# Fitting a helical minibinder to a PemK-like toxin

This site posed a problem of mixed chemistry: greasy and aromatic side chains, which favor burial, lay among charged and polar groups, which are costly to bury without partners. It belonged to a PemK-like, MazF-like toxin of a type II toxin-antitoxin system, from an unclassified Sarcina.

Target sequence: MLTIEQGDIIKIDRGKVPFLVVSSDYFNTSGMLVVCPIVPSADEDALHVRIRGQRTEGVVLCEDIVSFSARKRGCTSIDRIQTGELLEIIYRIQSIFDFFPHAK

Starting binder, 93 residues: MTPEELEKKFEEIVKEAEENPNNPEIFRKLKRLFGEIQFKIQQHKFDPDYKEERAIHHKYQKKVVKLIAKHFGEKISDKSLQYLDKMEERMEQ

In silico complex, binder last:
Amino acid sequence: MLTIEQGDIIKIDRGKVPFLVVSSDYFNTSGMLVVCPIVPSADEDALHVRIRGQRTEGVVLCEDIVSFSARKRGCTSIDRIQTGELLEIIYRIQSIFDFFPHAK
Amino acid sequence: MTPEELEKKFEEIVKEAEENPNNPEIFRKLKRLFGEIQFKIQQHKFDPDYKEERAIHHKYQKKVVKLIAKHFGEKISDKSLQYLDKMEERMEQ
Repeated sequence: MLTIEQGDIIKIDRGKVPFLVVSSDYFNTSGMLVVCPIVPSADEDALHVRIRGQRTEGVVLCEDIVSFSARKRGCTSIDRIQTGELLEIIYRIQSIFDFFPHAK
Repeated sequence: MTPEELEKKFEEIVKEAEENPNNPEIFRKLKRLFGEIQFKIQQHKFDPDYKEERAIHHKYQKKVVKLIAKHFGEKISDKSLQYLDKMEERMEQ
């Protein structure tokens, strides 16, 4: 059985869409995964990133961040994102959490 | 890890990948090296005595990512690689 890694595209049991694993390999050792859904289409947005994967196409919703216990809920790796696409997605996810000091 | 040690580790992985391109350990070794580079960059982040060394580590960070893409048969653009620069700039601010 292959280990689920950052950049894997997975099917979660009873899930309606595939998900991209965005959490780091280090974080994933906890048995938790952080994922974003991949949908067929979405409105134009800086956080909606179109990907072509190896076999999977769609739009990653970077703002729809979901965590779950991979020990408690079954999932299967079905594809892998291209490395360049993963870099862009991680950058955009990080931007959701940019610190913005309170204006006076 | 010194720049000389980094170069040596990188070249060893390159040689191994050329001899055994389908070996899954290549990806694992590249991920490990990426983490070692990242740790070194962060360890001396604001130390001016290590500015030149950090620049070398940043250079190899991109080289490691290119080799990861090659391992999976991908082409990776300079535009995609610039996200590494952008992520580092964000952390340094």

Every structure and binding outcome here came from computation rather than experiment.

At the start, the binder's helix 4 lay along the target helix running from Thr83 to Ser95. Lys31, on binder helix 2, formed salt bridges with target Glu5 and Asp25, while binder Phe27 and Phe72 rested against target Arg80. All substitutions were in the binder, and each design was built from the best design so far.

## Ile32 and Lys53

Isoleucine in place of Arg32, with lysine in place of Glu53, was predicted to be a large regression from the starting design. Neither original residue, on helices 2 and 3 respectively, had touched the target steadily. The variant could not be placed reliably on the target, so contacts offered no explanation.

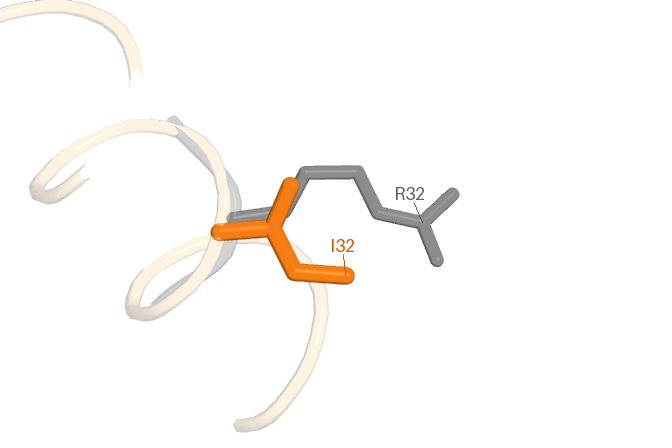
Isoleucine in place of Arg32, laid onto the earlier pose, with the old side chain gray, the new one orange, and no target residue (blue in close-ups) near enough to draw. Each close-up shows one of several predicted models, with close polar atoms joined by dashes; the description keeps to bonds found in a majority of the models.

## Gln84 and Gln87

Glutamine in place of both Leu84 and Met87 produced much weaker predicted binding, with no dependable pose. On helix 4, Leu84 had packed against target Leu87, and Met87 against target Tyr91 and Gln94. Polar amides probably covered this largely hydrophobic surface poorly, though their separate effects were unknown.

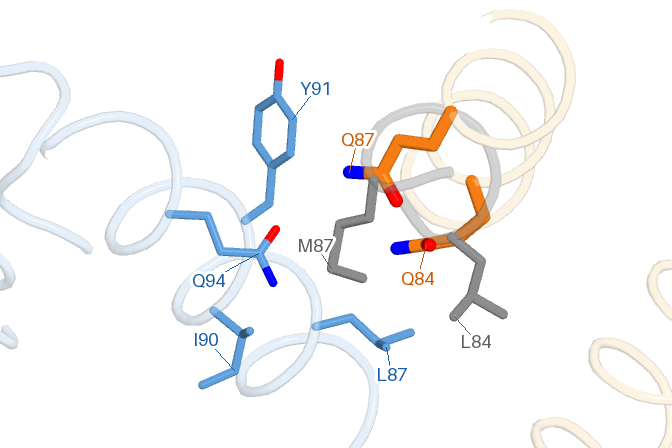
Glutamine in place of Leu84 and Met87, laid onto the earlier pose, with target Leu87, Ile90, Tyr91 and Gln94.

## Ile32 and His72

The variant with isoleucine in place of Arg32 and histidine in place of Phe72 was the stronger predicted binder. Unlike the arginine, Ile32 packed against target Asp25, Tyr26 and Thr29, and nearby binder Glu36 gained contact with that tyrosine. On helix 3, His72 kept the ring packing against target Arg80 and added a hydrogen bond, which phenylalanine's side chain cannot make. Either substitution could have helped, and both were carried forward.

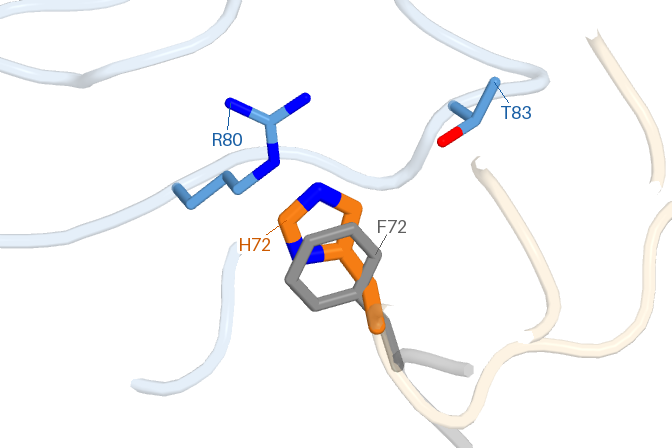
Histidine in place of Phe72, with target Arg80 and Thr83.

## Leu35 and Ser87

The design with leucine in place of Gly35 and serine in place of Met87 was predicted to bind far worse. On helix 2, Gly35 had grazed target Tyr26, whereas leucine found no steady partner. Ser87 hydrogen-bonded to target Gln94 but gave up methionine's packing there and on target Tyr91. Hydrogen bonds gained by binder Tyr83 apparently could not make up for the lost packing.

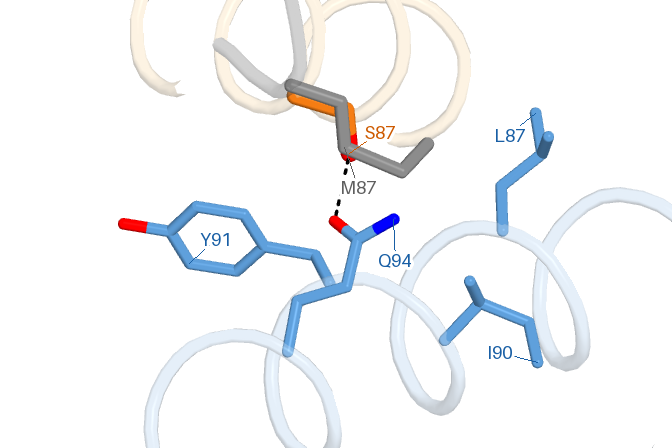
Serine in place of Met87, with target Leu87, Ile90, Tyr91 and Gln94.

## Val32 and Pro86

When valine was introduced in place of Ile32, and proline in place of Lys86, predicted binding was greatly weakened and no trustworthy pose emerged. Valine shortened the side chain that had covered target Asp25, Tyr26 and Thr29. Proline replaced a residue lying against target Tyr91 and, lacking a backbone amide hydrogen, may have disrupted helix 4.

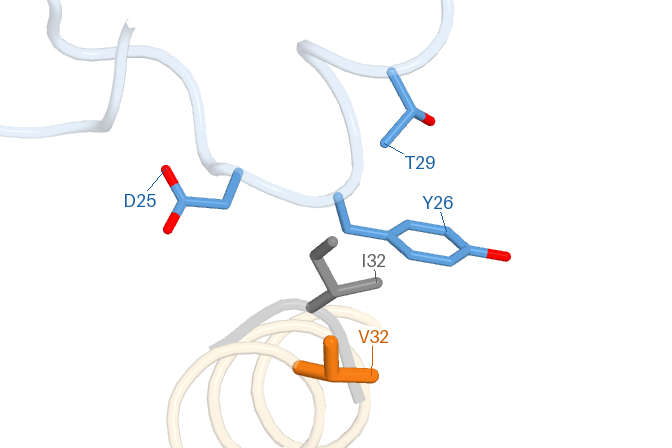
Valine in place of Ile32, with target Asp25, Tyr26 and Thr29.

## Tyr32 and Lys39

With tyrosine in place of Ile32 and lysine in place of Phe39, the hold on the target was expected to weaken. Tyr32 kept only target Thr29 among isoleucine's partners. Farther along helix 2, Lys39 merely brushed target Tyr26, against which phenylalanine had packed. Both substitutions withdrew cover from that aromatic ring, a plausible cause of the loss.

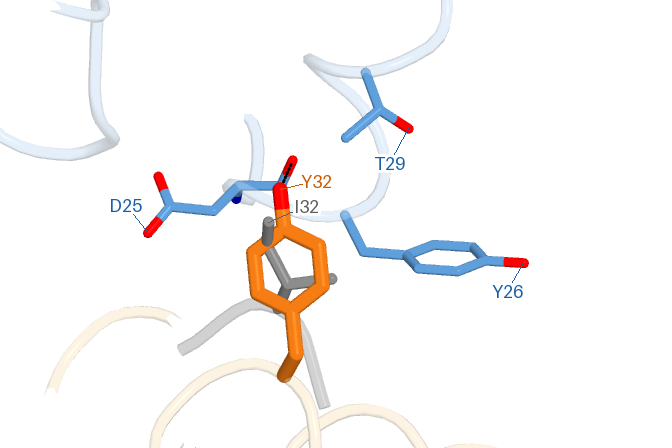
Tyrosine in place of Ile32, with target Asp25, Tyr26 and Thr29.

## Asp33, Lys53, Gln71 and Ser82

Aspartate in place of Leu33, lysine in place of Glu53, glutamine in place of His71 and serine in place of Gln82 gave a predicted improvement on the best design so far. None of these positions, spread over helices 2 to 4, contacted the target steadily before or after. Binder Val65 and Met87 gained packing on target Leu87, perhaps through a small shift of the helices.

All four were carried forward. Ile32 and Lys53, the pair from the first design, now coexisted, suggesting that their effect depended on the surrounding sequence.

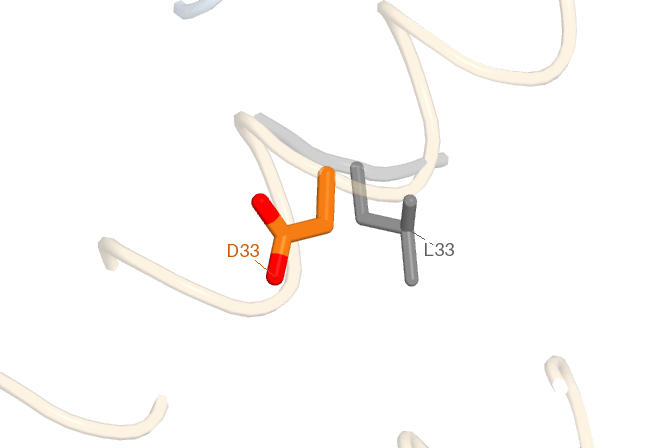
Aspartate in place of Leu33, with no target residue near enough to draw.

## Ser28, Glu79, Glu87 and Lys90

Serine in place of Arg28, glutamate in place of both Lys79 and Met87, and lysine in place of Arg90 produced essentially unaltered predicted binding. Ser28, on helix 2, lost the salt bridge to target Glu5, and position 79 stayed out of contact. Glu87 lost target Leu87 and Ile90 but still packed on Tyr91 and Gln94. Lys90 shed arginine's hydrogen bonds yet kept the packing on target Tyr91 and the salt bridge to target Asp98. Those surviving contacts may have sufficed, but the substitutions were not kept.

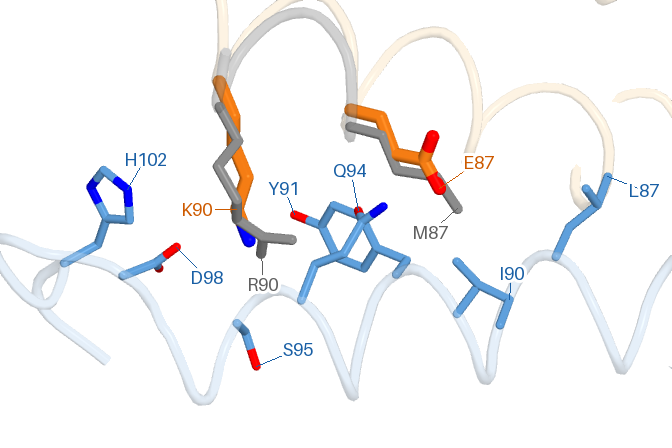
Lysine in place of Arg90 and glutamate in place of Met87, with target residues including Tyr91, Gln94 and Asp98.

## Arg72 and Met92

The variant with arginine in place of His72 and methionine in place of Glu92 was predicted to be neither stronger nor weaker. Arg72 still packed on target Arg80 but traded the hydrogen bond there for one to target Thr83. That new bond may have offset bringing positive charges together. Position 92, on helix 4, had no steady partner either way, and neither substitution was retained.

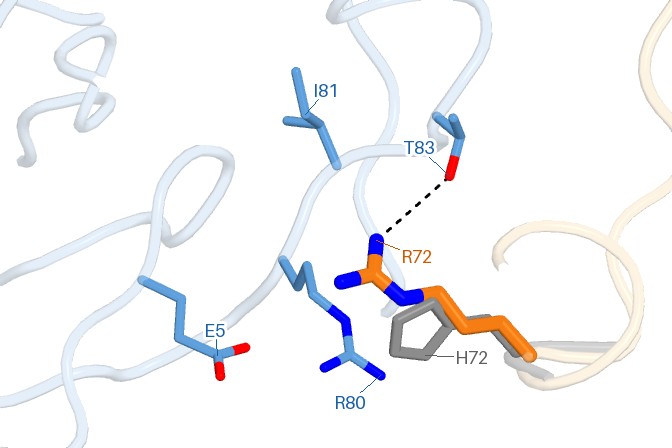
Arginine in place of His72, with target Glu5, Arg80, Ile81 and Thr83.

## Asn15, Glu80, Phe84 and Leu87

The design with asparagine in place of Lys15, glutamate in place of Ser80, phenylalanine in place of Leu84 and leucine in place of Met87 was predicted to bind worse. Position 15 stayed out of contact, while positions 80 and 84 still met target Gly84 and Leu87, respectively. The new leucine missed target Leu87, binder Arg90 lost its hydrogen bond to target Gln94, and binder Arg28 lost its salt bridge. The altered shapes on helix 4 may have shifted the fit.

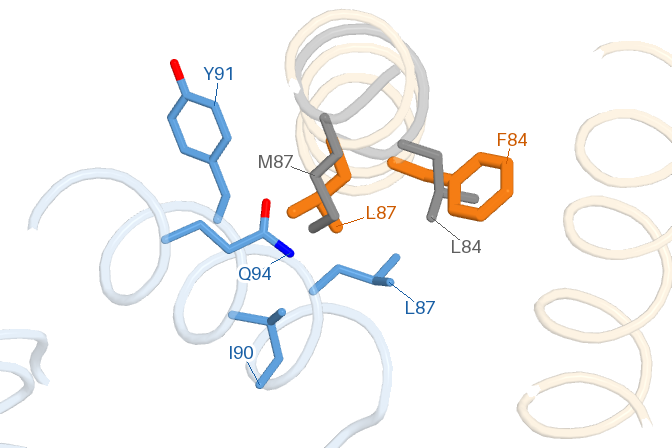
Leucine in place of Met87 and phenylalanine in place of Leu84, with target Leu87, Ile90, Tyr91 and Gln94.

## Gln28, Leu31, Thr36 and Ala68

When glutamine was introduced in place of Arg28, leucine in place of Lys31, threonine in place of Glu36 and alanine in place of Ile68, predicted binding fell sharply, leaving no reliable pose. Arg28 and Lys31 had both paired with target Glu5, and Lys31 also with target Asp25. Glu36 had packed on target Tyr26, while Ile68 had only skimmed target Thr83. Removing both positive charges probably left the acidic patch without partners, though no substitution was isolated.

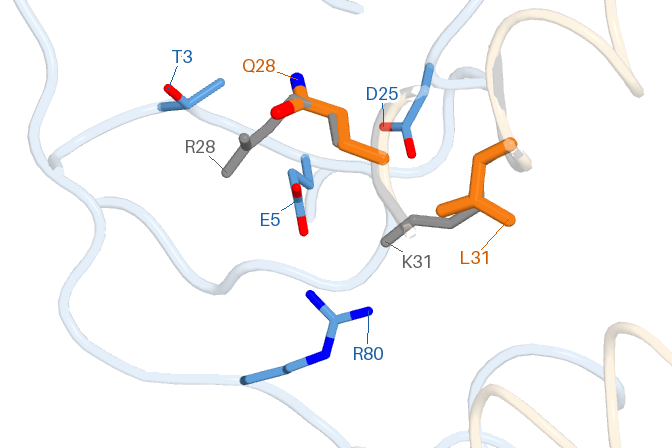
Leucine in place of Lys31 and glutamine in place of Arg28, laid onto the earlier pose, with target Thr3, Glu5, Asp25 and Arg80.

## Gly72 and Leu87

With glycine in place of His72 and leucine in place of Met87, binding was expected to weaken greatly. Glycine lost the packing and hydrogen bond to target Arg80, and its flexibility may have loosened helix 3. The leucine again kept target Ile90, Tyr91 and Gln94 but missed target Leu87. Both designs with this leucine also lost the hydrogen bond from binder Arg90 to target Gln94, hinting that its branched shape fitted less well than methionine.

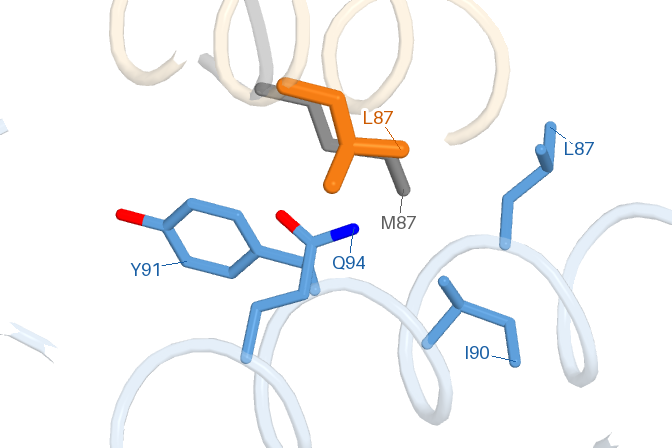
Leucine in place of Met87, with target Leu87, Ile90, Tyr91 and Gln94.

## Arg32 and Thr80

Arginine in place of Ile32, with threonine in place of Ser80, was a large predicted regression. The restored arginine touched target Thr29 but not Asp25 or Tyr26, consistent with a preference for isoleucine there. Thr80 still packed on target Gly84, but binder Ile76 lost that contact, so threonine's extra methyl group may have crowded this close approach.

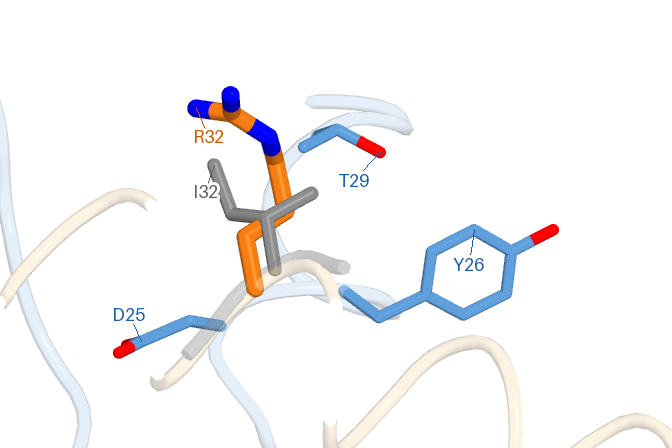
Arginine in place of Ile32, with target Asp25, Tyr26 and Thr29.

## Tyr65 and Arg84

Tyrosine in place of Val65, with arginine in place of Leu84, produced weaker predicted binding. The original residues had packed on target Leu87 from helices 3 and 4. Tyr65 maintained contact, but Arg84 had no steady partner. As with the earlier glutamine, a polar side chain at 84 seemed a poor match for an exposed leucine.

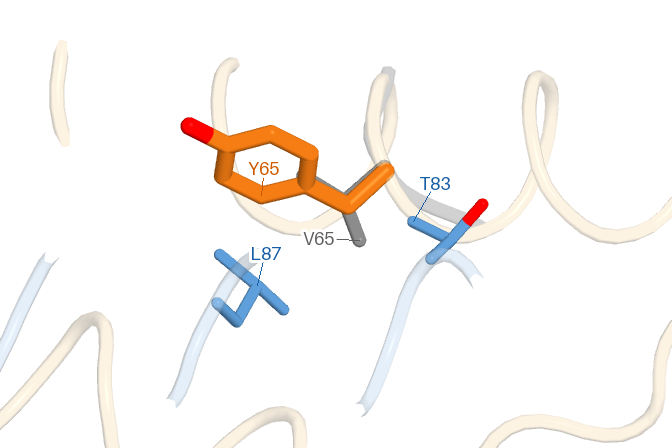
Tyrosine in place of Val65, with target Thr83 and Leu87.

## Arg9 and Met17

The variant with arginine in place of Lys9 and methionine in place of Ala17 was the stronger predicted binder, and both substitutions were kept. These helix 1 positions had no steady target contact before or after. Binder Arg28 gained packing on target Glu5, but the contacts did little to explain the improvement.

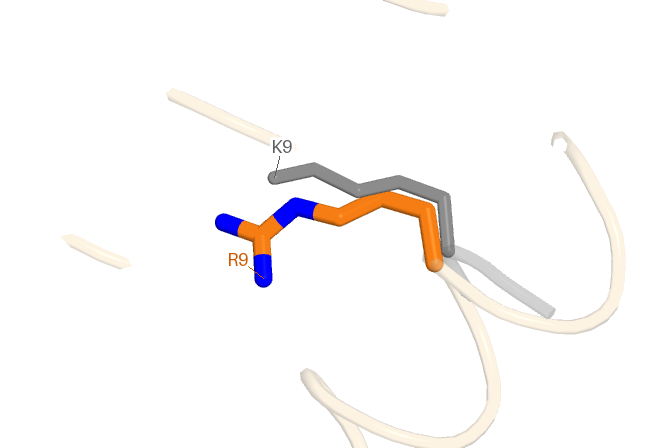
Arginine in place of Lys9, with no target residue near enough to draw.

## Leu32 and Gly90

The design with leucine in place of Ile32 and glycine in place of Arg90 was predicted to bind worse. Leu32 touched target Asp25 but lost Tyr26 and Thr29, suggesting that shape mattered as well as hydrophobicity. Gly90 lost all of arginine's contacts with target Tyr91, Gln94, Ser95 and Asp98, including the salt bridge that lysine had preserved. Either loss could have been responsible.

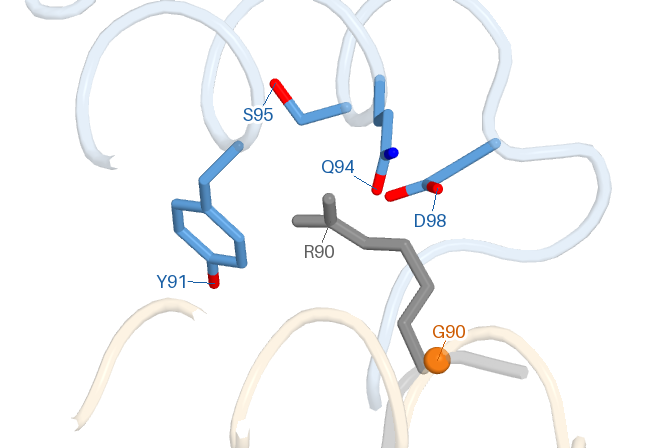
Glycine in place of Arg90, with target Tyr91, Gln94, Ser95 and Asp98.

## Met43 and Asn44

When methionine was introduced in place of Gln43, and asparagine in place of His44, predicted binding was essentially unchanged. These positions, at the end of helix 2 and in the following loop, made no steady target contact in either form. The substitutions were not adopted.

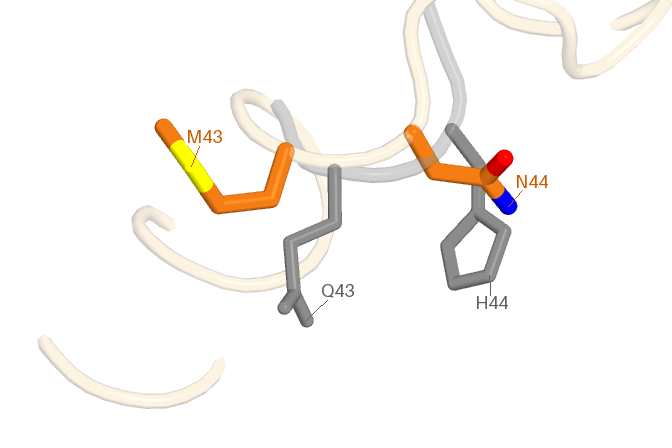
Methionine in place of Gln43 and asparagine in place of His44, with no target residue near enough to draw.

## What the predictions favored

The best design overall carried Arg9, Met17, Ile32, Asp33, Lys53, Gln71, His72 and Ser82. Its interface was modelled with confidence, and it was predicted to bind far better than the starting design.

Final binder: MTPEELEKRFEEIVKEMEENPNNPEIFRKLKIDFGEIQFKIQQHKFDPDYKEKRAIHHKYQKKVVKLIAKQHGEKISDKSLSYLDKMEERMEQ

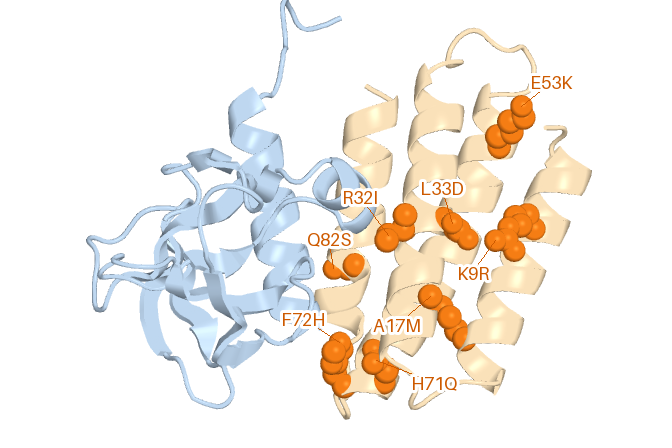
The final complex, with the target pale blue, the binder pale orange and side chains that differ from the start as orange spheres.

Because substitutions always came in groups, each positional preference remained an inference. Along the target's long helix, the predictions favored hydrophobic Leu84 and flexible Met87 over target Leu87, Ile90 and Tyr91, with a long, positive side chain at 90 reaching target Asp98. Binder Glu74, Tyr83 and Lys86 completed this face, and small Ser80 suited the approach to target Gly84.

On helix 2, they favored Ile32 and aromatic Phe39 against target Tyr26, and a positive charge at 31 for target Glu5 and Asp25. Beside target Arg80, position 72 did well with a side chain able to both pack and hydrogen-bond.

The predictions argued against proline or glycine at contacting helical positions, polar residues at 84, a short side chain at 87, replacing Ile32, and stripping the positive charges that faced the target's acidic patch.